The starting design was a minibinder of 63 residues, two helices joined by a loop, set against an MPN domain-containing protein from Pseudonocardia. All structures and outcomes described here were predicted computationally, and none was tested by experiment.

Target sequence: MLQIRADLVEEIMAHAREEHPHEACGMIAGPEGAERPERFFRMRNAAKPSGDAAAEEREQAHRALVLGEAHAEYEGERRSSLTYYTWDVKERLRAQREMDAADEWPVVIYHSHTRSPAYPSQVDIDVASGPANDPRIHYVIVSTRPDAEPRVHGHDLRSFRIVDGVVTEEEVDVVETYMFAHTGADDVPDLG

Starting design: QTPEERREERKEQVQLFEDQIAEMIREIAEMDENGEDVSDDRQLLQETKFNYGYMLGKYLASL

Co-folded model of the target and the binder:
């Protein structure tokens, strides 16, 4: 189950509608270990047109991979939370540094579909299943297509866990505020 | 989605990984030259390279 504030859901949808008919993407971070989305990062979709410079850069990346890094099984700590590689690189690097400085981690990775249902494609599943990816991530997909059915908080929005190629849809609990685990009932989140 | 459409989508994802890795190498080199500590950025690059290898394998298996 994903518990998420209504204002964050509305920001996902606002971003998706602003980008339509192009796909929107981004991330929501929260305190390490809390699984509580709090800090919103809209990301630029970095699907760049091909060109001579882009072709040369692809060749350099291929050479770097072949020269010593291809074929190794990943045995490091599974920390990569920035796994949707359509994001602008400068924004990815900056977001990682900002989260590390605040002891935050990605909780939600989202993107929008403009012509298909709010369900991951096989390529989305493959990307999410990368060996360095954090298996605790909630993958949120929304649809802005004209015939989209309202599902969550009036939107065509779904949440998934995607681990080792296995997709599990989860419930989305939309809340106005997060609750404390305190006696005496303070309803205002101390981090929110 | 047809098998041909899935292969083309995978090819596009492979190309995006390659473009991002190349750009990450340049950005990290610039930050390192400016005297920043890039150890965490290099770790992210390594994670990206491992995920690239996985995605490349998926594409090649679909040919």
């Amino acid at each position: 189950m994903l518990q998420i504030r209504a204002d964050l859901v509305e920001e996902i949808m606002a971003h998706a509608r602003e980008e339509h008919p192009h796909e929107a993407c981004g991330m929501i971070a929260g305190p390490e270990g809390a699984e509580r989305p709090e800090r919103f990062f809209r990301m630029r979709n970095a699907a760049k047109p091909s060109g001579d410079a882009a072709a040369e850069e692809r060749e350099q990346a291929h050479r770097a991979l072949v020269l010593g890094e291809a074929h190794a099984e990943y045995e490091g700590e599974r920390r990569s939370s920035l796994t949707y590689y359509t994001w602008d690189v400068k924004e990815r690097l900056r977001a990682q540094r900002e989260m590390d400085a605040a002891d935050e981690w990605p909780v939600v990775i989202y993107h929008s579909h403009t012509r298909s249902p709010a369900y991951p494609s096989q390529v989305d599943i493959d990307v999410a299943s990368g060996p360095a990816n954090d298996p605790r991530i909630h993958y949120v997909i929304v649809s802005t297509r004209p015939d989209a059915e309202p599902r969550v908080h009036g939107h065509d929005l779904r949440s998934f866990r995607i681990v080792d190629g296995v997709v599990t849809e989860e419930e989305v609990d939309v809340v106005e505020t997060y609750m404390f685990a305190h006696t005496g009932a303070d309803d205002v989140p101390d981090l929110g | 989605q047809t098998p041909e459409e899935r292969r083309e989508e995978r090819k596009e994802q492979v190309q995006l990984f390659e473009d991002q890795i190349a750009e990450m190498i340049r950005e990290i080199a610039e930050m390192d030259e400016n005297g920043e500590d890039v150890s965490d950025d290099r770790q992210l690059l390594q994670e990206t390279k491992f995920n690239y290898g996985y995605m490349l394998g998926k594409y090649l298996a679909s040919l």

The binder's first helix ran from target Gln122 and Val123 past Val89 to Lys90, and its loop met target Arg97. The second helix returned along the target segment from Asp126 to Asn133. Each candidate was made from, and compared with, the best design so far, called the template.

## F50I

Binder Phe50, in the second helix, lay against target Ala72 and Tyr74. With isoleucine there, the predicted interface was likely better than the template's, and the substitution was kept. The binder shifted, Ile50 met target Pro131 and Ala132, and binder Gln20 gained a hydrogen bond to target Thr86. A compact aliphatic group may suit this loop, although the shift makes the cause uncertain.

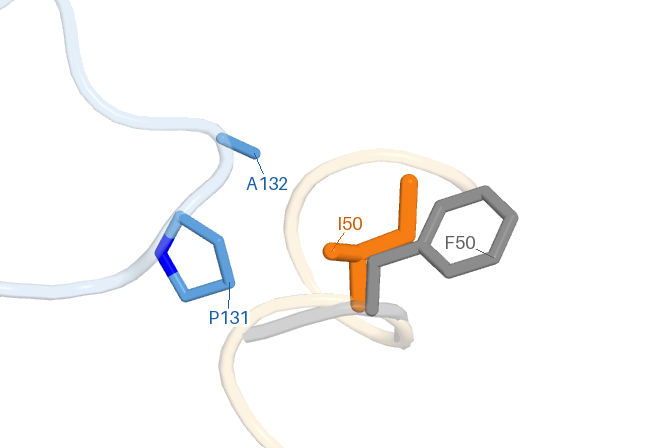
F50I beside target Pro131 and Ala132, with the old binder laid onto the new pose, the old side chain gray, the new one orange and target residues blue. In every panel, a dashed line is a polar contact in that particular model; some don't hold up in repeat predictions, and the text doesn't count them.

## D40R

Binder Asp40, early in the second helix, sat near the like charge of target Asp100. The D40R complex was predicted to bind more tightly and became the template. Arg40 formed a salt bridge with that aspartate, probably turning repulsion into attraction. Farther away, binder Glu12 gained a hydrogen bond to target Tyr84.

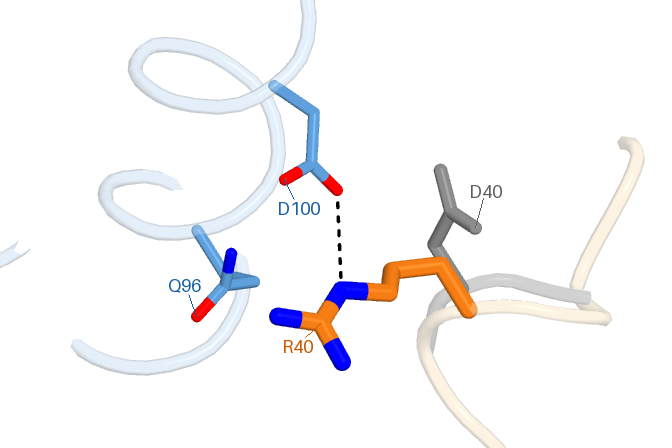
D40R with target Gln96 and Asp100.

## E9Q

Binder Glu9, in the first helix, only grazed target Val123. Versus the template, E9Q was predicted to be an equally good binder, and it was not retained. Gln9 rested against target Tyr84 and Val123, but neither the closer contact nor the loss of charge seemed to matter.

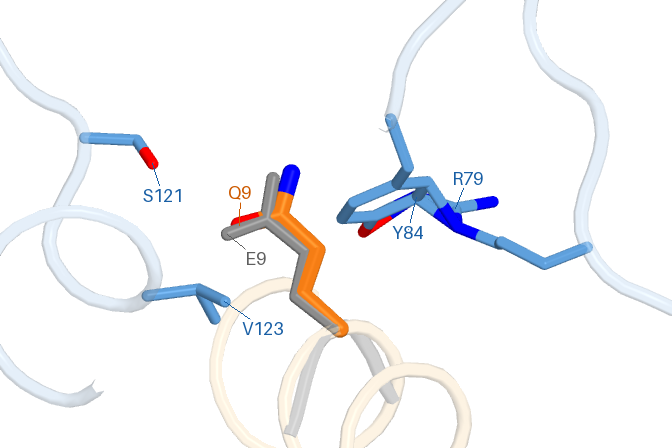
E9Q near target Tyr84 and Val123, with the old binder laid onto the new pose.

## E8Y/D41W

Binder Glu8 had no steady partner, whereas Asp41 formed a salt bridge with target Arg97. This candidate's modelled interface was about equal to that of the template, which stayed in place. Tyr8 brushed target Tyr84, and Trp41 covered target Leu93, Gln96 and Arg97. The added packing may have been offset by losing the salt bridge and the hydrogen bonds from binder Glu12 and Asp37.

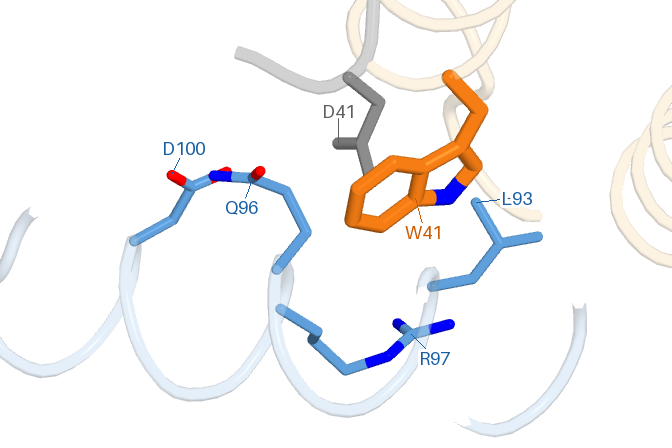
D41W with target Leu93, Gln96, Arg97 and Asp100.

## R6L/E12V

In the first helix, binder Arg6 leaned on target Gln122, while binder Glu12 touched target Arg79 and hydrogen-bonded to Tyr84. The R6L/E12V complex was computed to bind more tightly, and both substitutions were carried forward. Leu6 kept the contact with Gln122, and Val12 lay against Tyr84. Nonpolar side chains may fit these surfaces better than flexible charged ones, but neither substitution was tested alone.

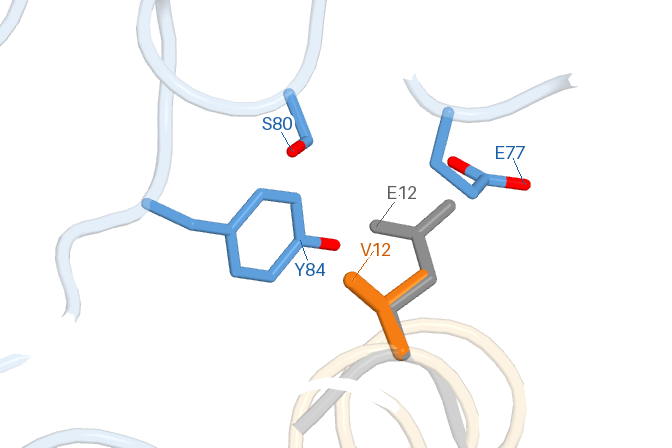
E12V near target Glu77, Ser80 and Tyr84, with the old binder laid onto the new pose.

## I25K

Binder Ile25, in the first helix, made only glancing contact with target Val66. The I25K candidate was expected to bind about as well as the template and was set aside. Lys25 found no steady partner, suggesting that this position contributed little to the interface.

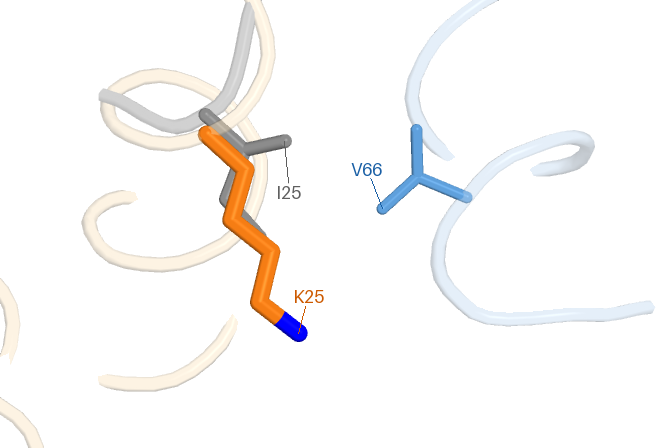
I25K with target Val66.

## E23Q

Binder Glu23, in the first helix, rested on target Val89. The predicted interface for E23Q was comparable to the template's, so glutamate stayed. Gln23 made the same contact, which probably depended more on side-chain shape than on charge.

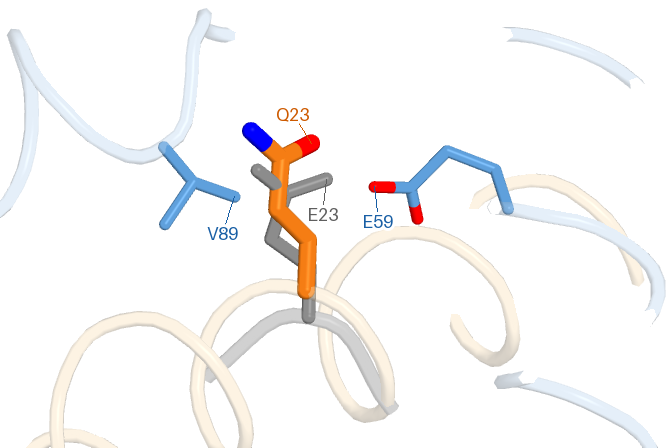
E23Q with target Glu59 and Val89.

## V38F

Val38, in the binder's loop, scarcely reached target Arg97. The V38F complex was modelled as binding about as tightly as the template and was not pursued. Phe38 remained just as marginal. Elsewhere, new contacts with target Val66, His71 and Leu93 may have balanced the loss of the salt bridge between binder Glu36 and target Arg97.

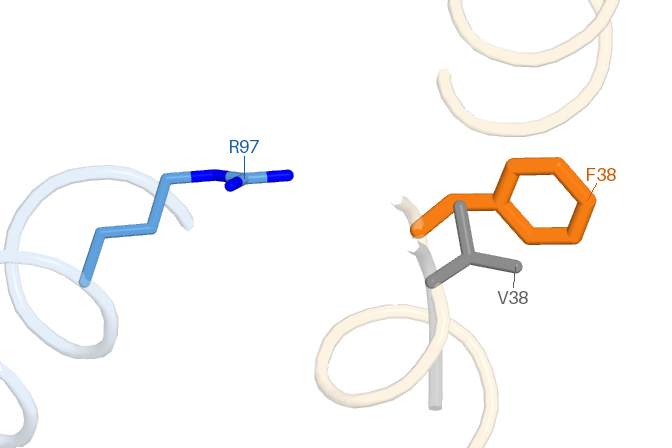
V38F with target Arg97.

## A22F

Binder Ala22, in the first helix, lightly touched target His62, Arg63 and Leu67. Versus the template, A22F was predicted to bind equally well, and alanine was retained. The ring settled against target His62 and Val66, but binder Asp19 came near the like charge of target Glu59, and binder Tyr54 lost contact with target Asp126. These effects may have cancelled.

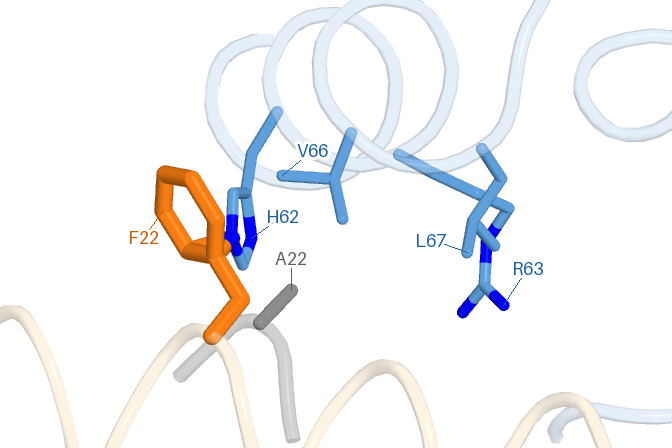
A22F with target His62, Arg63, Val66 and Leu67.

## V12E/Q15E

Binder Val12 and Gln15 lay against target Tyr84 and Tyr74, respectively. With both changed to glutamate, the computed interface was likely equal to the template's, and neither change was kept. Glu12 still touched Tyr84, while Glu15 had no lasting contact. This hinted that valine was not essential at position 12, although the second substitution clouded the comparison.

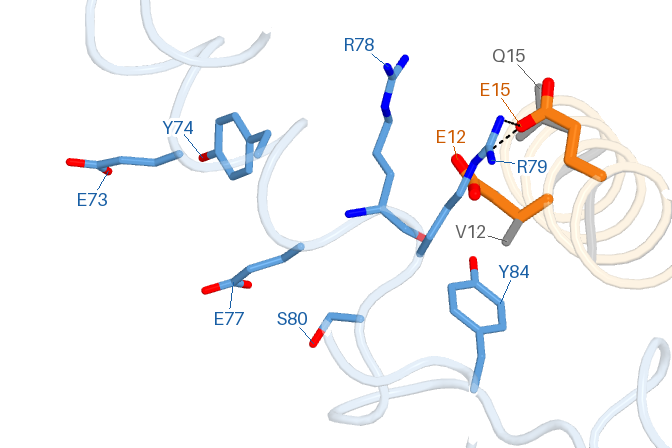
V12E/Q15E with target residues including Tyr74, Arg79 and Tyr84.

## M24Y/E36Y

Binder Met24 contacted target Val89, and Glu36 in the binder's loop paired with target Arg97. The candidate's predicted binding was about as tight as that of the template, which was retained. Tyr24 reached target Leu93 as well as Val89, Tyr36 only skimmed Arg97, and binder Lys58 lost contact with target Asp126. Broader hydrophobic packing may have compensated for the missing salt bridge.

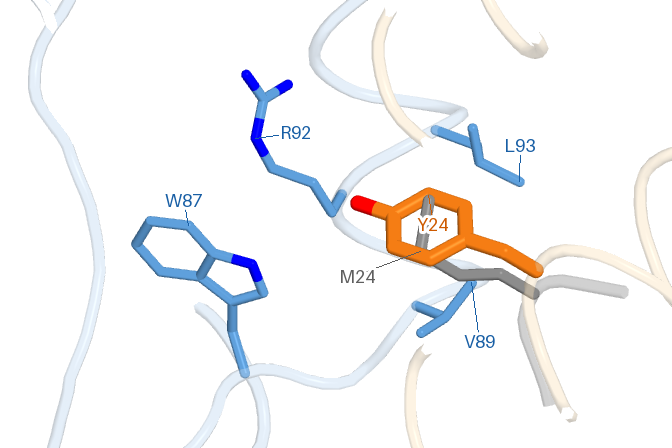
M24Y with target Trp87, Val89, Arg92 and Leu93.

## M55F

Binder Met55, in the second helix, sat against target Asp126. In the predictions, M55F was probably as good a binder as the template, and it was not adopted. Phe55 additionally reached target Val123 and Val127, but neighbouring binder Tyr54 lost its contact with Asp126, so one contact may simply have been traded for others.

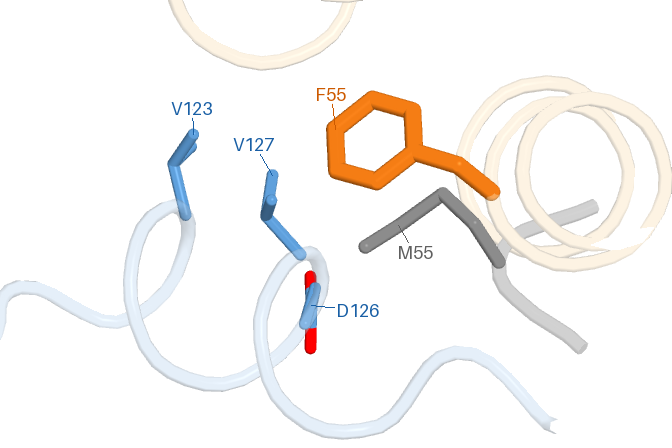
M55F with target Val123, Asp126 and Val127.

## R26F/M55L

Binder Arg26 formed a salt bridge with target Glu59 and leaned on His62, while binder Met55 touched target Asp126. The modelled interface for R26F/M55L roughly matched the template's, and the pair was dropped. Phe26 lay against target His62 and Leu65, and Leu55 kept the contact with Asp126. A new salt bridge between binder Lys11 and target Glu75 may have helped replace the one removed.

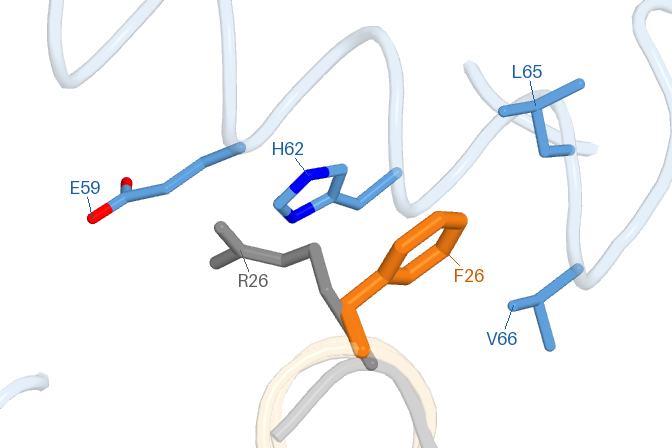
R26F with target Glu59, His62, Leu65 and Val66.

## Q13R

Binder Gln13, in the first helix, lay across target Val123 and Val127. The Q13R complex was expected to bind as tightly as the template, so glutamine remained. Arg13 preserved both contacts, presumably through its aliphatic stem, and hydrogen-bonded to the backbone of target Tyr85. Binder Asp19 also gained a salt bridge to target Arg78. The contacts did not clearly explain the lack of benefit.

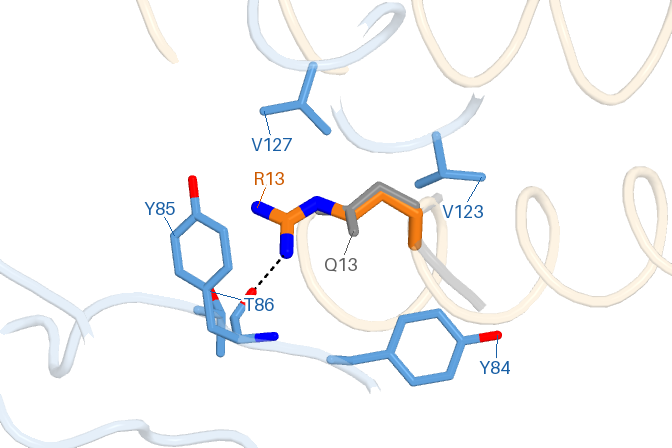
Q13R with target residues including Tyr85, Val123 and Val127.

## R26N

This candidate replaced binder Arg26, the partner of target Glu59 and His62, with the shorter, neutral asparagine. Versus the template, it was predicted to be an equally good binder and was not kept. Asn26 made no stable contact, suggesting that the interactions at this position were dispensable.

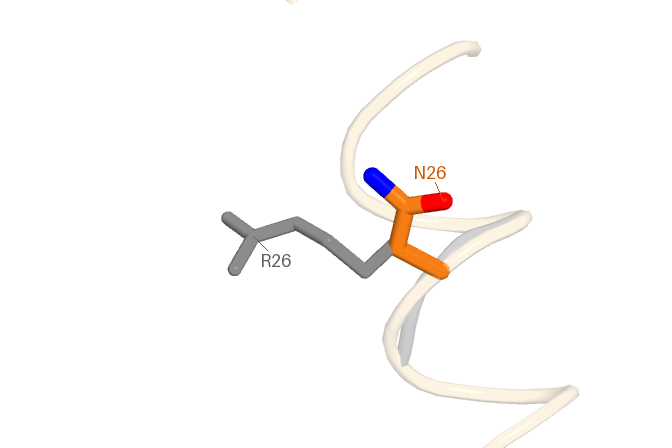
R26N, with the old binder laid onto the new pose and no target residue close enough to be drawn.

## The resulting design

The best design combined F50I, D40R and R6L/E12V. It ranked far above the start in the predictions, and its interface was modelled with confidence.

Final sequence: QTPEELREERKVQVQLFEDQIAEMIREIAEMDENGEDVSRDRQLLQETKINYGYMLGKYLASL

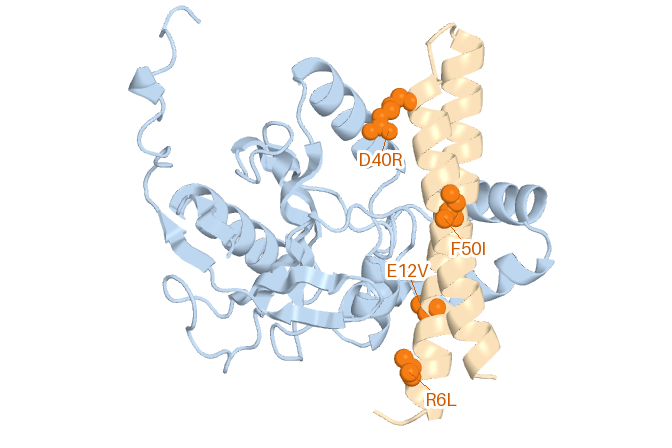
The whole final complex, with the target pale blue, the binder pale orange and side chains that differ from the start as orange spheres.

The predictions favored a compact hydrophobic residue at binder position 50, against target Pro131 and Ala132, and a positive charge at position 40, opposite target Asp100. They also favored aliphatic residues at positions 6 and 12, taken together, beside target Gln122 and Tyr84.

Retained contacts appeared to carry the rest of the interface. Binder Arg10, Asn51 and Tyr54 supplied a salt bridge, hydrogen bonds and aromatic packing along target Asp126 to Asn133. Binder Gln20, Glu23 and Met24 gathered around target Val89, and acidic binder residues 27, 36 and 41 paired with target Lys90 or Arg97.

The predictions disfavored an acid facing target Asp100 and phenylalanine at binder position 50. Candidates that added aromatic bulk elsewhere brought no predicted gain, often losing existing contacts as they made new ones.